Client: A lone tyrosine on a strand stands out among the loops and helices of this site. The target is a methyltransferase domain-containing protein from Actinomycetes, and the binder is a nanobody.

Target: MDQPNAIREPVPDRASTRRDPEEESVHRALERFYRAGKPPWDTGVTPPELVALVEGHGALPPGRALELGCGTGTNALYLAQNGWEVAAVDLIDRAVDQAKQKAAAAGAAVRLLHGDATRLDELDVPGPFDLFFDLSCYCGVPLHRRDAYAAGLTRRAAPGARLLMFGYGPEPLGNPVTEVASWAAGVTADELRARFAGWELLDVTPGTNAMPTFWFTLRRDAQQRY

Starting nanobody: QVQLVESGGGSVQAGGSLRLSCAASGSTSVIKIMGWFRQAPGKEREGVAALRVSSRSPYYADSVKGRFTVSLDNAKNTVYLQMNSLKPEDTALYYCAARLFLMLDWNEAEMYDYWGQGTQVTVSA

The predicted pose of the binder on its target:
């Protein structure tokens, strides 16, 4: 078998030619959790960090929001109930179906899409958005797809848009970090600064897990008009 | 798509040492955390130790801190559990497990997708 350099064909993108073993394994694992019922991470509770951003002192005025990796829709519904025009994307169709059922039951108008957050161009989610929310979605994205994730958000971001992201980061100072193990990347402030060109990293706040976790807040630079 | 094979179990006297090994094969690039769990007869399975692969950072149950050490040989895709100062209450079936996501904390057994068959550790008084 010899296909040494035939790596890019203009083929329809429905998983038939985008099959990365790592991506497929992650997708299959996520499907298993949703098929088995309510995943352990689906608590129904919106993080205080998102609440503080949209309800607290200095809250962002409501606009258009995009959630990446929405699961069964807890946070998308929360945003809609706080006056936001919400679109939300999840890779797992069963999660999106449950989110649609929740939205219908709540009478909430949320645009819920089954799709890949690293391939937003394939979805009907035109920008601009004023707020992006990501709860543990980005940190599950393979390294080679993360530029596509960042580009998709950047093209859809209004000037001054906020990205609030929760992810797993490196250990505290003093623990060795090696790149020998390429099979378990987290997310770091340095990575986000480098990958999200044209955004400013405003804040990094530790989470409460025993493993190192962080909340990142980024803001899209204002663009000049001509 | 991931297989895990434990080895190194056995019987020792209290105060002794054992080293468990867990060899991972298959699609190992997707693994984020390698964990060790144990189950004594009549007890629930509990987290013992885990290693976050990217940082090599270890995590331990309070009952084993200072006595057990988890490590990774990346070239061999093998995780070790060095068990020192063993006590009779450490007697259990020890399982290696692997998980693909960083969600929740290290000792959440529900987050582990792949499990070994287990290796018995018996510590005599």
């Amino acid at each position: 078998m010899d296909q040494p350099n035939a790596i890019r064909e203009p083929v329809p993108d429905r998983a038939s030619t985008r099959r990365d073993p790592e991506e497929e394994s992650v997708h299959r694992a996520l499907e298993r959790f949703y098929r088995a019922g309510k995943p352990p991470w689906d608590t129904g509770v919106t993080p205080p960090e998102l609440v503080a951003l949209v309800e607290g002192h200095g809250a962002l005025p409501p606009g258009r929001a995009l959630e990446l990796g929405c699961g069964t829709g807890t946070n998308a519904l929360y945003l809609a109930q706080n006056g936001w025009e919400v679109a939300a994307v999840d890779l797992i169709d069963r999660a999106v179906d449950q989110a649609k059922q929740k939205a219908a039951a709540a009478g909430a108008a949320v645009r819920l899409l089954h799709g890949d957050a690293t391939r937003l161009d394939e979805l009907d989610v035109p920008g601009p958005f004023d707020l992006f929310f990501d709860l543990s979605c980005y940190c599950g994205v393979p390294l080679h797809r993360r530029d596509a994730y960042a580009a998709g958000l950047t093209r859809r971001a209004a000037p001054g848009a906020r990205l609030l992201m929760f992810g797993y980061g490196p250990e505290p100072l003093g623990n060795p970090v090696t790149e020998v193990a390429s099979w378990a990347a987290g997310v770091t402030a340095d990575e986000l600064r480098a990958r999200f060109a044209g955004w400013e990293l405003l804040d990094v706040t530790p989470g409460t897990n025993a493993m190192p976790t962080f909340w990142f807040t980024l803001r899209r630079d204002a663009q000049q008009r001509y | 798509q991931v297989q895990l094979v434990e080895s190194g179990g056995g019987s020792v006297q209290a105060g002794g040492s054992l080293r468990l090994s867990c060899a991972a094969s298959g699609s190992t690039s997707v693994i984020k955390i390698m964990g060790w769990f144990r189950q004594a007869p009549g007890k629930e399975r509990e987290g013992v130790a885990a290693l976050r692969v990217s940082s090599r950072s270890p995590y331990y149950a309070d009952s084993v801190k200072g006595r057990f050490t988890v490590s990774l040989d990346n070239a061999k895709n093998t995780v070790y559990l060095q068990m020192n100062s063993l006590k009779p209450e450490d007697t259990a079936l020890y399982y290696c497990a692997a998980r693909l996501f960083l969600m929740l904390d290290w000792n959440e057994a529900e987050m582990y997708d792949y499990w070994g068959q287990g290796t018995q550790v018996t510590v005599s008084a």

Consultant: All structures and binding effects here are predictions, not experimental findings. Substituted residues belong to the binder, and the partners they touch to the target. Nanobody numbering is sequential.

Client: The start has no reliable pose, so Ile31 in CDR1 has no assignable partners. Is predicted binding up, down or flat after Ile31Arg?

Consultant: Down. The mutant also lacks a dependable pose, so contacts cannot explain why. Ile31 stays.

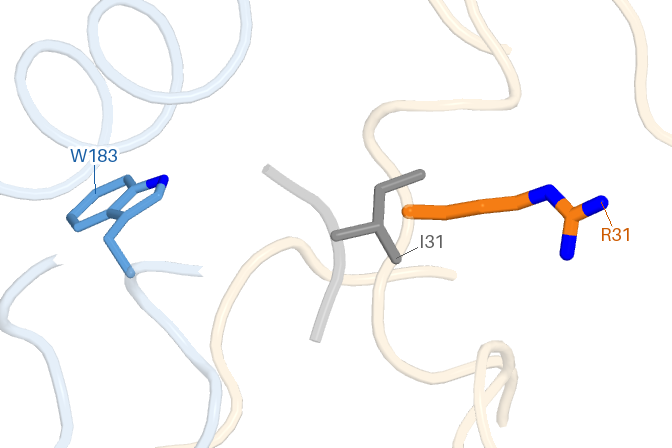
Ile31Arg is shown with Trp183, the old side chain in gray, the new in orange and the target in blue. These views use one predicted model apiece and draw its polar contacts as dashes; the description keeps to bonds found in a majority of the models.

Client: Asp113 in CDR3 likewise has no defined contacts. What does Asp113Leu do to binding?

Consultant: It greatly strengthens predicted binding and is kept. A pose emerges with Leu113 against the target's helical Ala29, Arg32 and Phe33. A methyl group, an arginine's hydrocarbon stem and an aromatic ring plausibly suit leucine better than a carboxylate that is costly to bury.

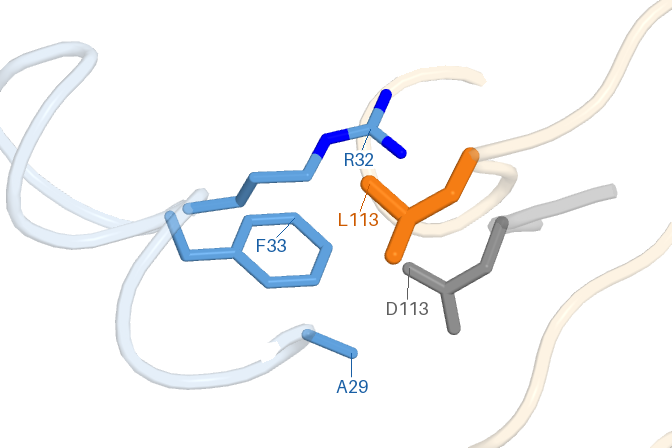
Asp113Leu is shown with target Ala29, Arg32 and Phe33.

Client: Met103 in CDR3 rests against Trp41, Ser136 and that strand tyrosine, Tyr168. Is Met103Phe a gain, a loss or neutral?

Consultant: About neutral in the predictions, so methionine stays. Phenylalanine keeps Trp41 and Ser136 but loses Tyr168, suggesting some freedom in side-chain shape here.

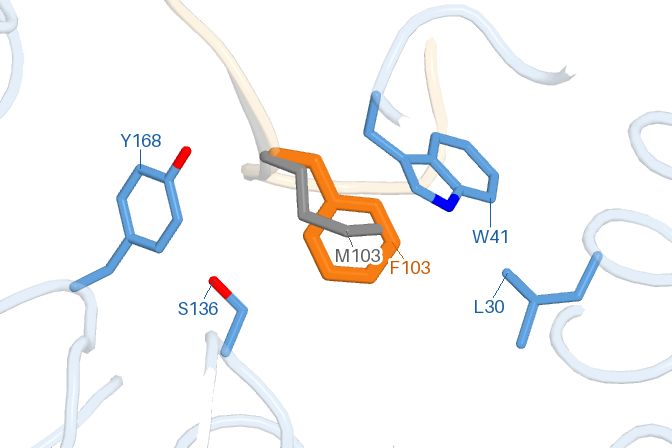
Met103Phe is shown with target Leu30, Trp41, Ser136 and Tyr168.

Client: Leu113 lies on Ala29, Arg32 and Phe33. Is Leu113Val an upgrade or a downgrade?

Consultant: A large predicted downgrade, with no reliable pose left. Valine is hydrophobic too, but shorter and branched nearer the backbone, so it probably cannot reach across the patch.

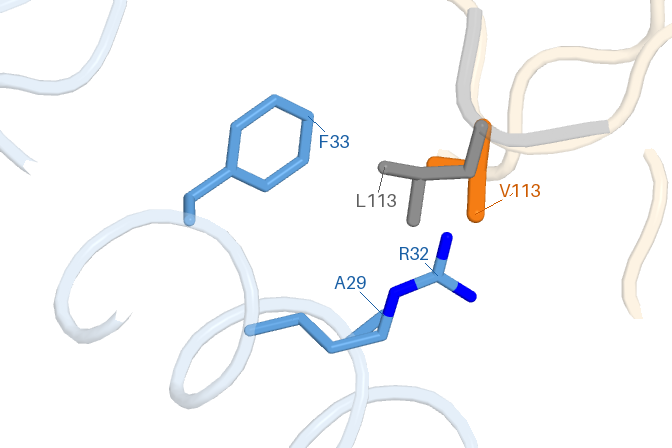
Leu113Val is overlaid on the earlier design's pose with target Ala29, Arg32 and Phe33.

Client: Leu104 in CDR3 touches Pro40 and Trp41, and its backbone hydrogen-bonds to Tyr168. Does Leu104Ile retain less affinity than the best design so far?

Consultant: Yes, it is predicted to retain far less. Isoleucine keeps Trp41 and the backbone bond but loses Pro40. Since the two side chains are isomers, the position of the branch likely decides the fit.

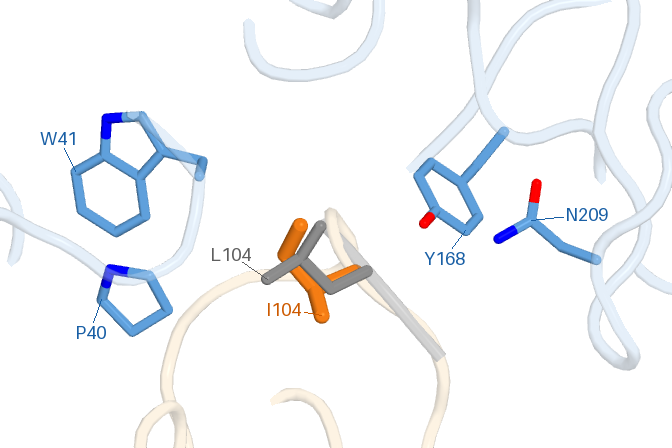
Leu104Ile is shown with target Pro40, Trp41, Tyr168 and Asn209.

Client: Arg52 in CDR2 forms a salt bridge with Glu171 and hydrogen-bonds to the Gly169 backbone. Does Arg52Trp improve complementarity?

Consultant: Yes, modelled binding improves, making this the best design so far. Tryptophan spreads over Tyr168, Gly169, Pro170, Met211 and Pro212. Elsewhere, binder Ser54 gains a hydrogen bond to the Ala184 backbone and binder Tyr59 meets Pro212, while binder Met103 loses Tyr168. Covering this largely nonpolar surface seems worth more than the salt bridge.

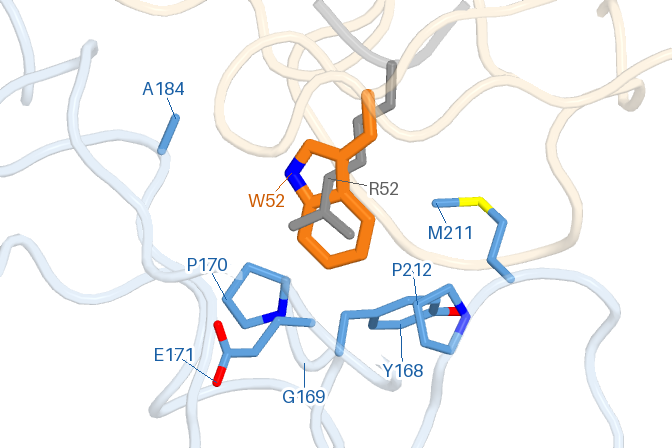
Arg52Trp is shown with target Tyr168, Gly169, Pro170, Glu171, Met211 and Pro212.

Client: Thr28 in CDR1 has no consistent partner, while Leu113 holds its helix patch, now with a backbone bond to Arg32. Up, down or flat after Thr28Trp with Leu113Trp?

Consultant: Computed binding goes down, and both are dropped. Trp28 only grazes Val180, and Trp113 keeps Ala29 and Arg32 but loses Phe33 and the hydrogen bond. The ring may be too bulky there, though either substitution could be responsible.

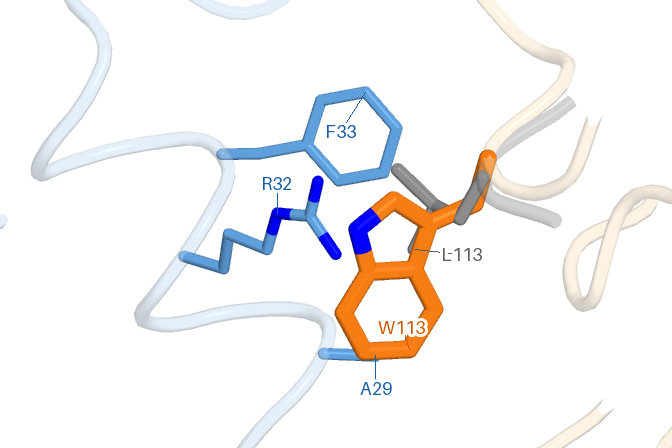
Leu113Trp is shown with target Ala29, Arg32 and Phe33.

Client: Leu102 in CDR3 meets Tyr168 through both packing and a backbone hydrogen bond. What does Leu102Trp do?

Consultant: It weakens predicted binding. Tryptophan keeps both interactions and adds Cys139, Ala184, Ala185 and Gly186, so the contacts alone do not explain the loss. Crowding is one possibility.

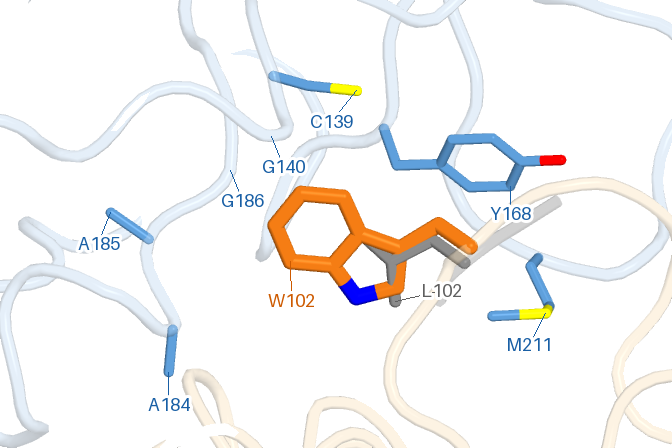
Leu102Trp is shown with target Cys139, Tyr168, Ala184, Ala185 and Gly186.

Client: Ser54 in CDR2 bonds to the Ala184 backbone, and Met103 touches Trp41 and Ser136. How would you label Ser54Ala with Met103Lys: gain, loss or neutral?

Consultant: A predicted gain, and both carry forward. Ala54 sits against Ala184, while Lys103 keeps Trp41. Binder Trp52 adds Gly186, and binder Leu102 loses its backbone bond to Tyr168. Alanine may let CDR2 settle closer, and lysine can lie favorably along an aromatic ring, but the credit cannot be divided.

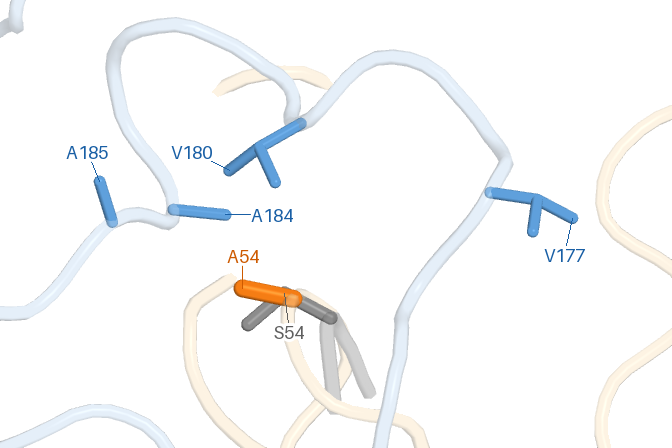
Ser54Ala is shown with target Val177, Val180, Ala184 and Ala185.

Client: Neither Val53 in CDR2 nor Arg99 in CDR3 makes lasting contact. Is Val53Thr with Arg99Met an upgrade or a downgrade?

Consultant: A computed upgrade, and both join the best design so far. Thr53 just brushes Ala184 and Met99 has no steady partner, so direct contacts offer little explanation. An effect on loop shape is conceivable.

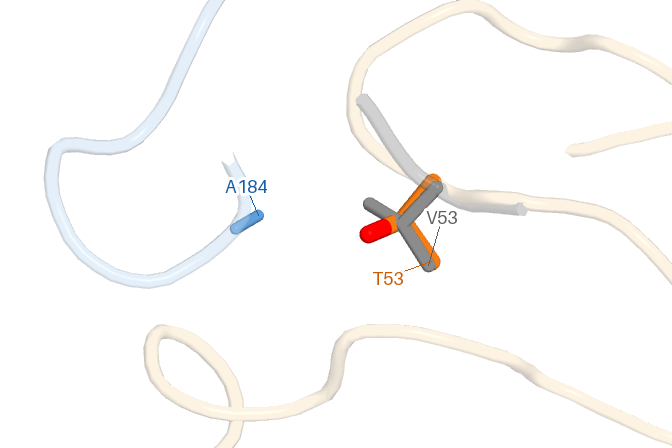
Val53Thr is shown with target Ala184.

Client: Trp52 now covers Tyr168, Gly169, Pro170, Gly186 and Met211 and bonds to the backbone of Ala184, which Ala54 also touches. Does Trp52Arg with Ala54Ser retain less affinity?

Consultant: Yes, expected affinity falls. Ser54 still touches Ala184, but Arg52 only bonds to the Gly169 backbone. Binder Lys32 and Lys103 lose hydrogen bonds to Trp183 and Tyr168 respectively, although binder Phe101 gains Trp41. Losing the ring is the likelier cause, given the earlier single substitution.

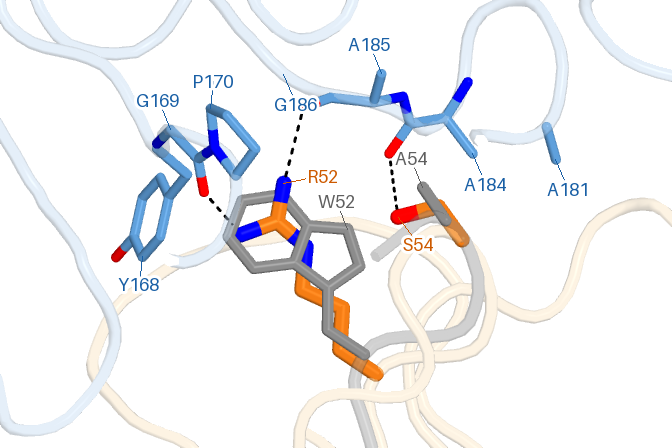
Trp52Arg and Ala54Ser are shown with target Tyr168, Gly169, Pro170, Ala184 and Gly186.

Client: Tyr59 in CDR2 leans on Met211 and Pro212, and Leu113 on Ala29, Arg32 and Phe33. Does Tyr59Phe with Leu113Thr improve complementarity?

Consultant: No, predicted binding worsens sharply and the pose becomes uncertain. Threonine is shaped like valine, which fares badly at 113, so it is the natural suspect. Removing the tyrosine hydroxyl could also contribute.

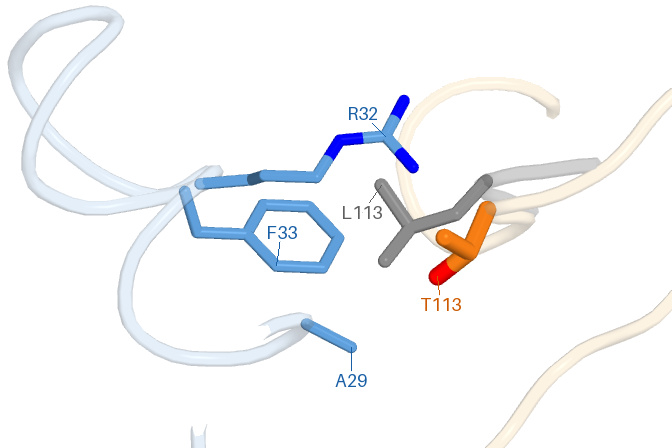
Leu113Thr is overlaid on the earlier design's pose with target Ala29, Arg32 and Phe33.

Client: Tyr59 has those same partners, and Leu104 touches Pro40 and Trp41, with backbone bonds to Tyr168 and Asn209. Up, down or flat after Tyr59Val with Leu104Phe?

Consultant: Far down in the predictions, with no trustworthy pose. Valine may fall short of Met211 and Pro212, or phenylalanine may fit leucine's niche poorly. This mutant cannot separate the two.

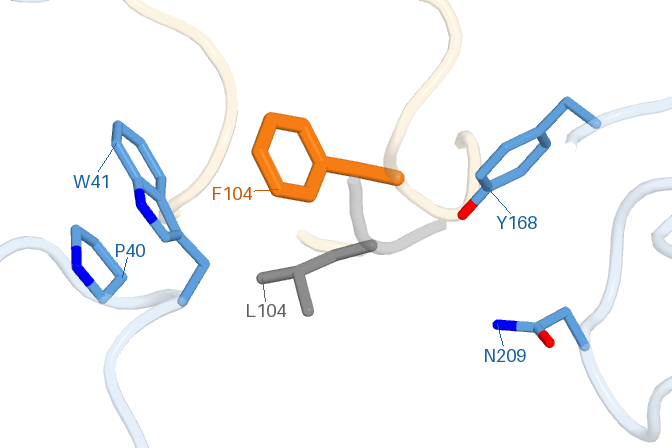
Leu104Phe is shown with target Pro40, Trp41, Tyr168 and Asn209.

Client: Ser27 in CDR1 skims Ser25, and Ser55 in CDR2 lightly touches Pro170, Asn175 and Pro176. What does Ser27Met with Ser55Phe do?

Consultant: It greatly weakens modelled binding, leaving no clear placement. One or both serines may sit where a larger side chain has no room, so light contact need not mean free space.

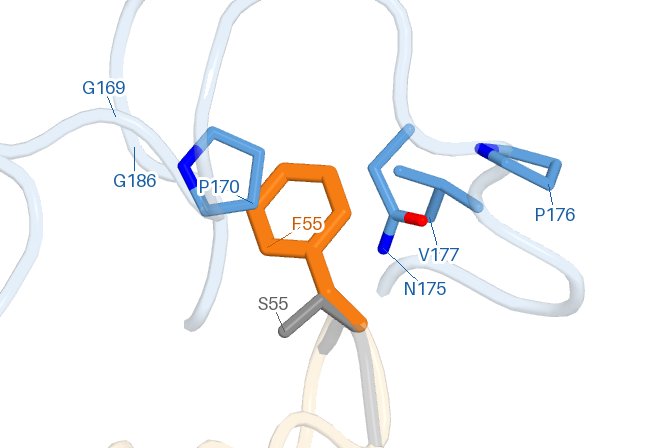
Ser55Phe is overlaid on the earlier design's pose with target Pro170, Asn175 and Pro176.

Client: Trp52 still spans the surface around Tyr168, Pro170 and Met211. Is Trp52Ser a gain, a loss or neutral?

Consultant: A predicted loss. Serine merely grazes Glu171, and binder Lys103 loses its backbone bond to Tyr168. Binder Lys32 and Phe101 gain packing on Trp183 and Trp41 respectively, apparently too little to replace the ring.

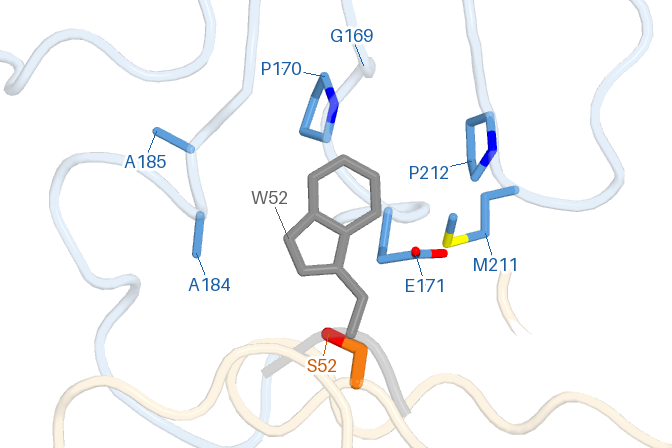
Trp52Ser is shown with target Gly169, Pro170, Glu171, Ala184 and Met211.

Client: Pro58 in CDR2 has no regular partner, while Lys103 touches Trp41 and bonds through its backbone to Tyr168. Is Pro58Gly with Lys103Met an upgrade or a downgrade?

Consultant: Neither; the prediction is a sideways move, and the pair is not kept. Gly58 makes no steady contact, and Met103 preserves both interactions. The charge at 103 therefore looks dispensable, unless the two substitutions offset each other.

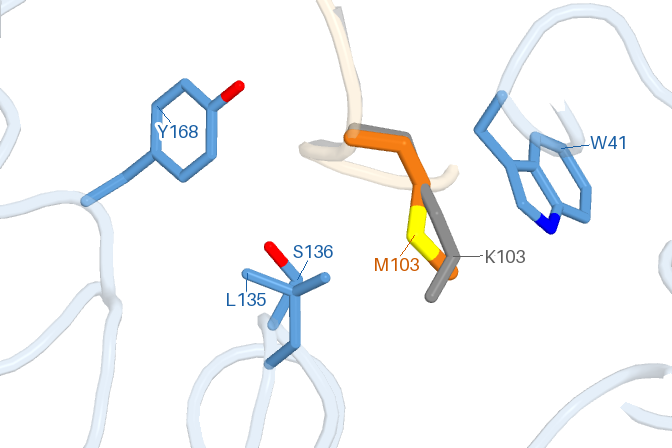
Lys103Met is shown with target Trp41, Leu135, Ser136 and Tyr168.

Client: Which design comes out best overall?

Consultant: The one carrying Arg52Trp, Val53Thr, Ser54Ala, Arg99Met, Met103Lys and Asp113Leu. It has a confidently modelled interface and is predicted to bind far better than the start.

Final nanobody: QVQLVESGGGSVQAGGSLRLSCAASGSTSVIKIMGWFRQAPGKEREGVAALWTASRSPYYADSVKGRFTVSLDNAKNTVYLQMNSLKPEDTALYYCAAMLFLKLDWNEAEMYLYWGQGTQVTVSA

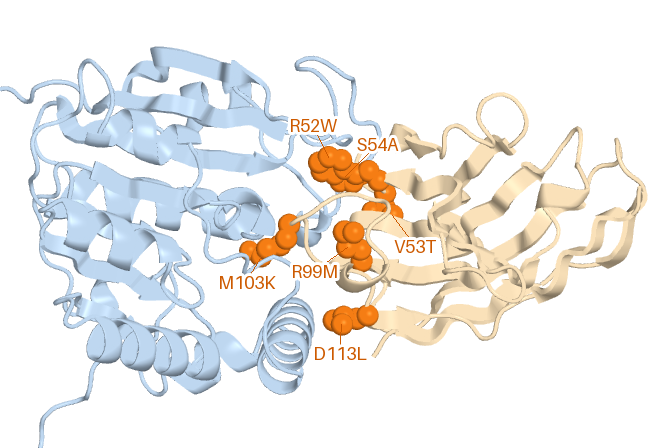
The final complex shows the target in pale blue and the binder in pale orange, with side chains changed from the start as orange spheres.

Client: What does this target want from a binder?

Consultant: The predictions favor nonpolar side chains of particular shapes. On the binder, that means leucine at 113 for the target's Ala29, Arg32 and Phe33, leucine at 104 for Pro40 and Trp41, and tryptophan at 52 for the surface around Tyr168, Pro170 and Met211. Position 103 is more forgiving, accepting methionine, phenylalanine or lysine against Trp41.

Around these, the modelled CDR3 backbone hydrogen-bonds to target Tyr168 and Asn209. Binder Phe101 lies on the target helix, binder Asp105 bonds to the Asn209 loop, and binder Tyr59 covers Met211 and Pro212, though no mutant isolates their contributions.

The predictions disfavor aspartate or short, beta-branched residues at 113, isoleucine at 104, and arginine or serine at 52. They also argue against extra bulk at 102 and, less certainly because the substitutions come in pairs, at 27, 55, 104 and 113. A side chain that touches more of the target does not necessarily fit it better.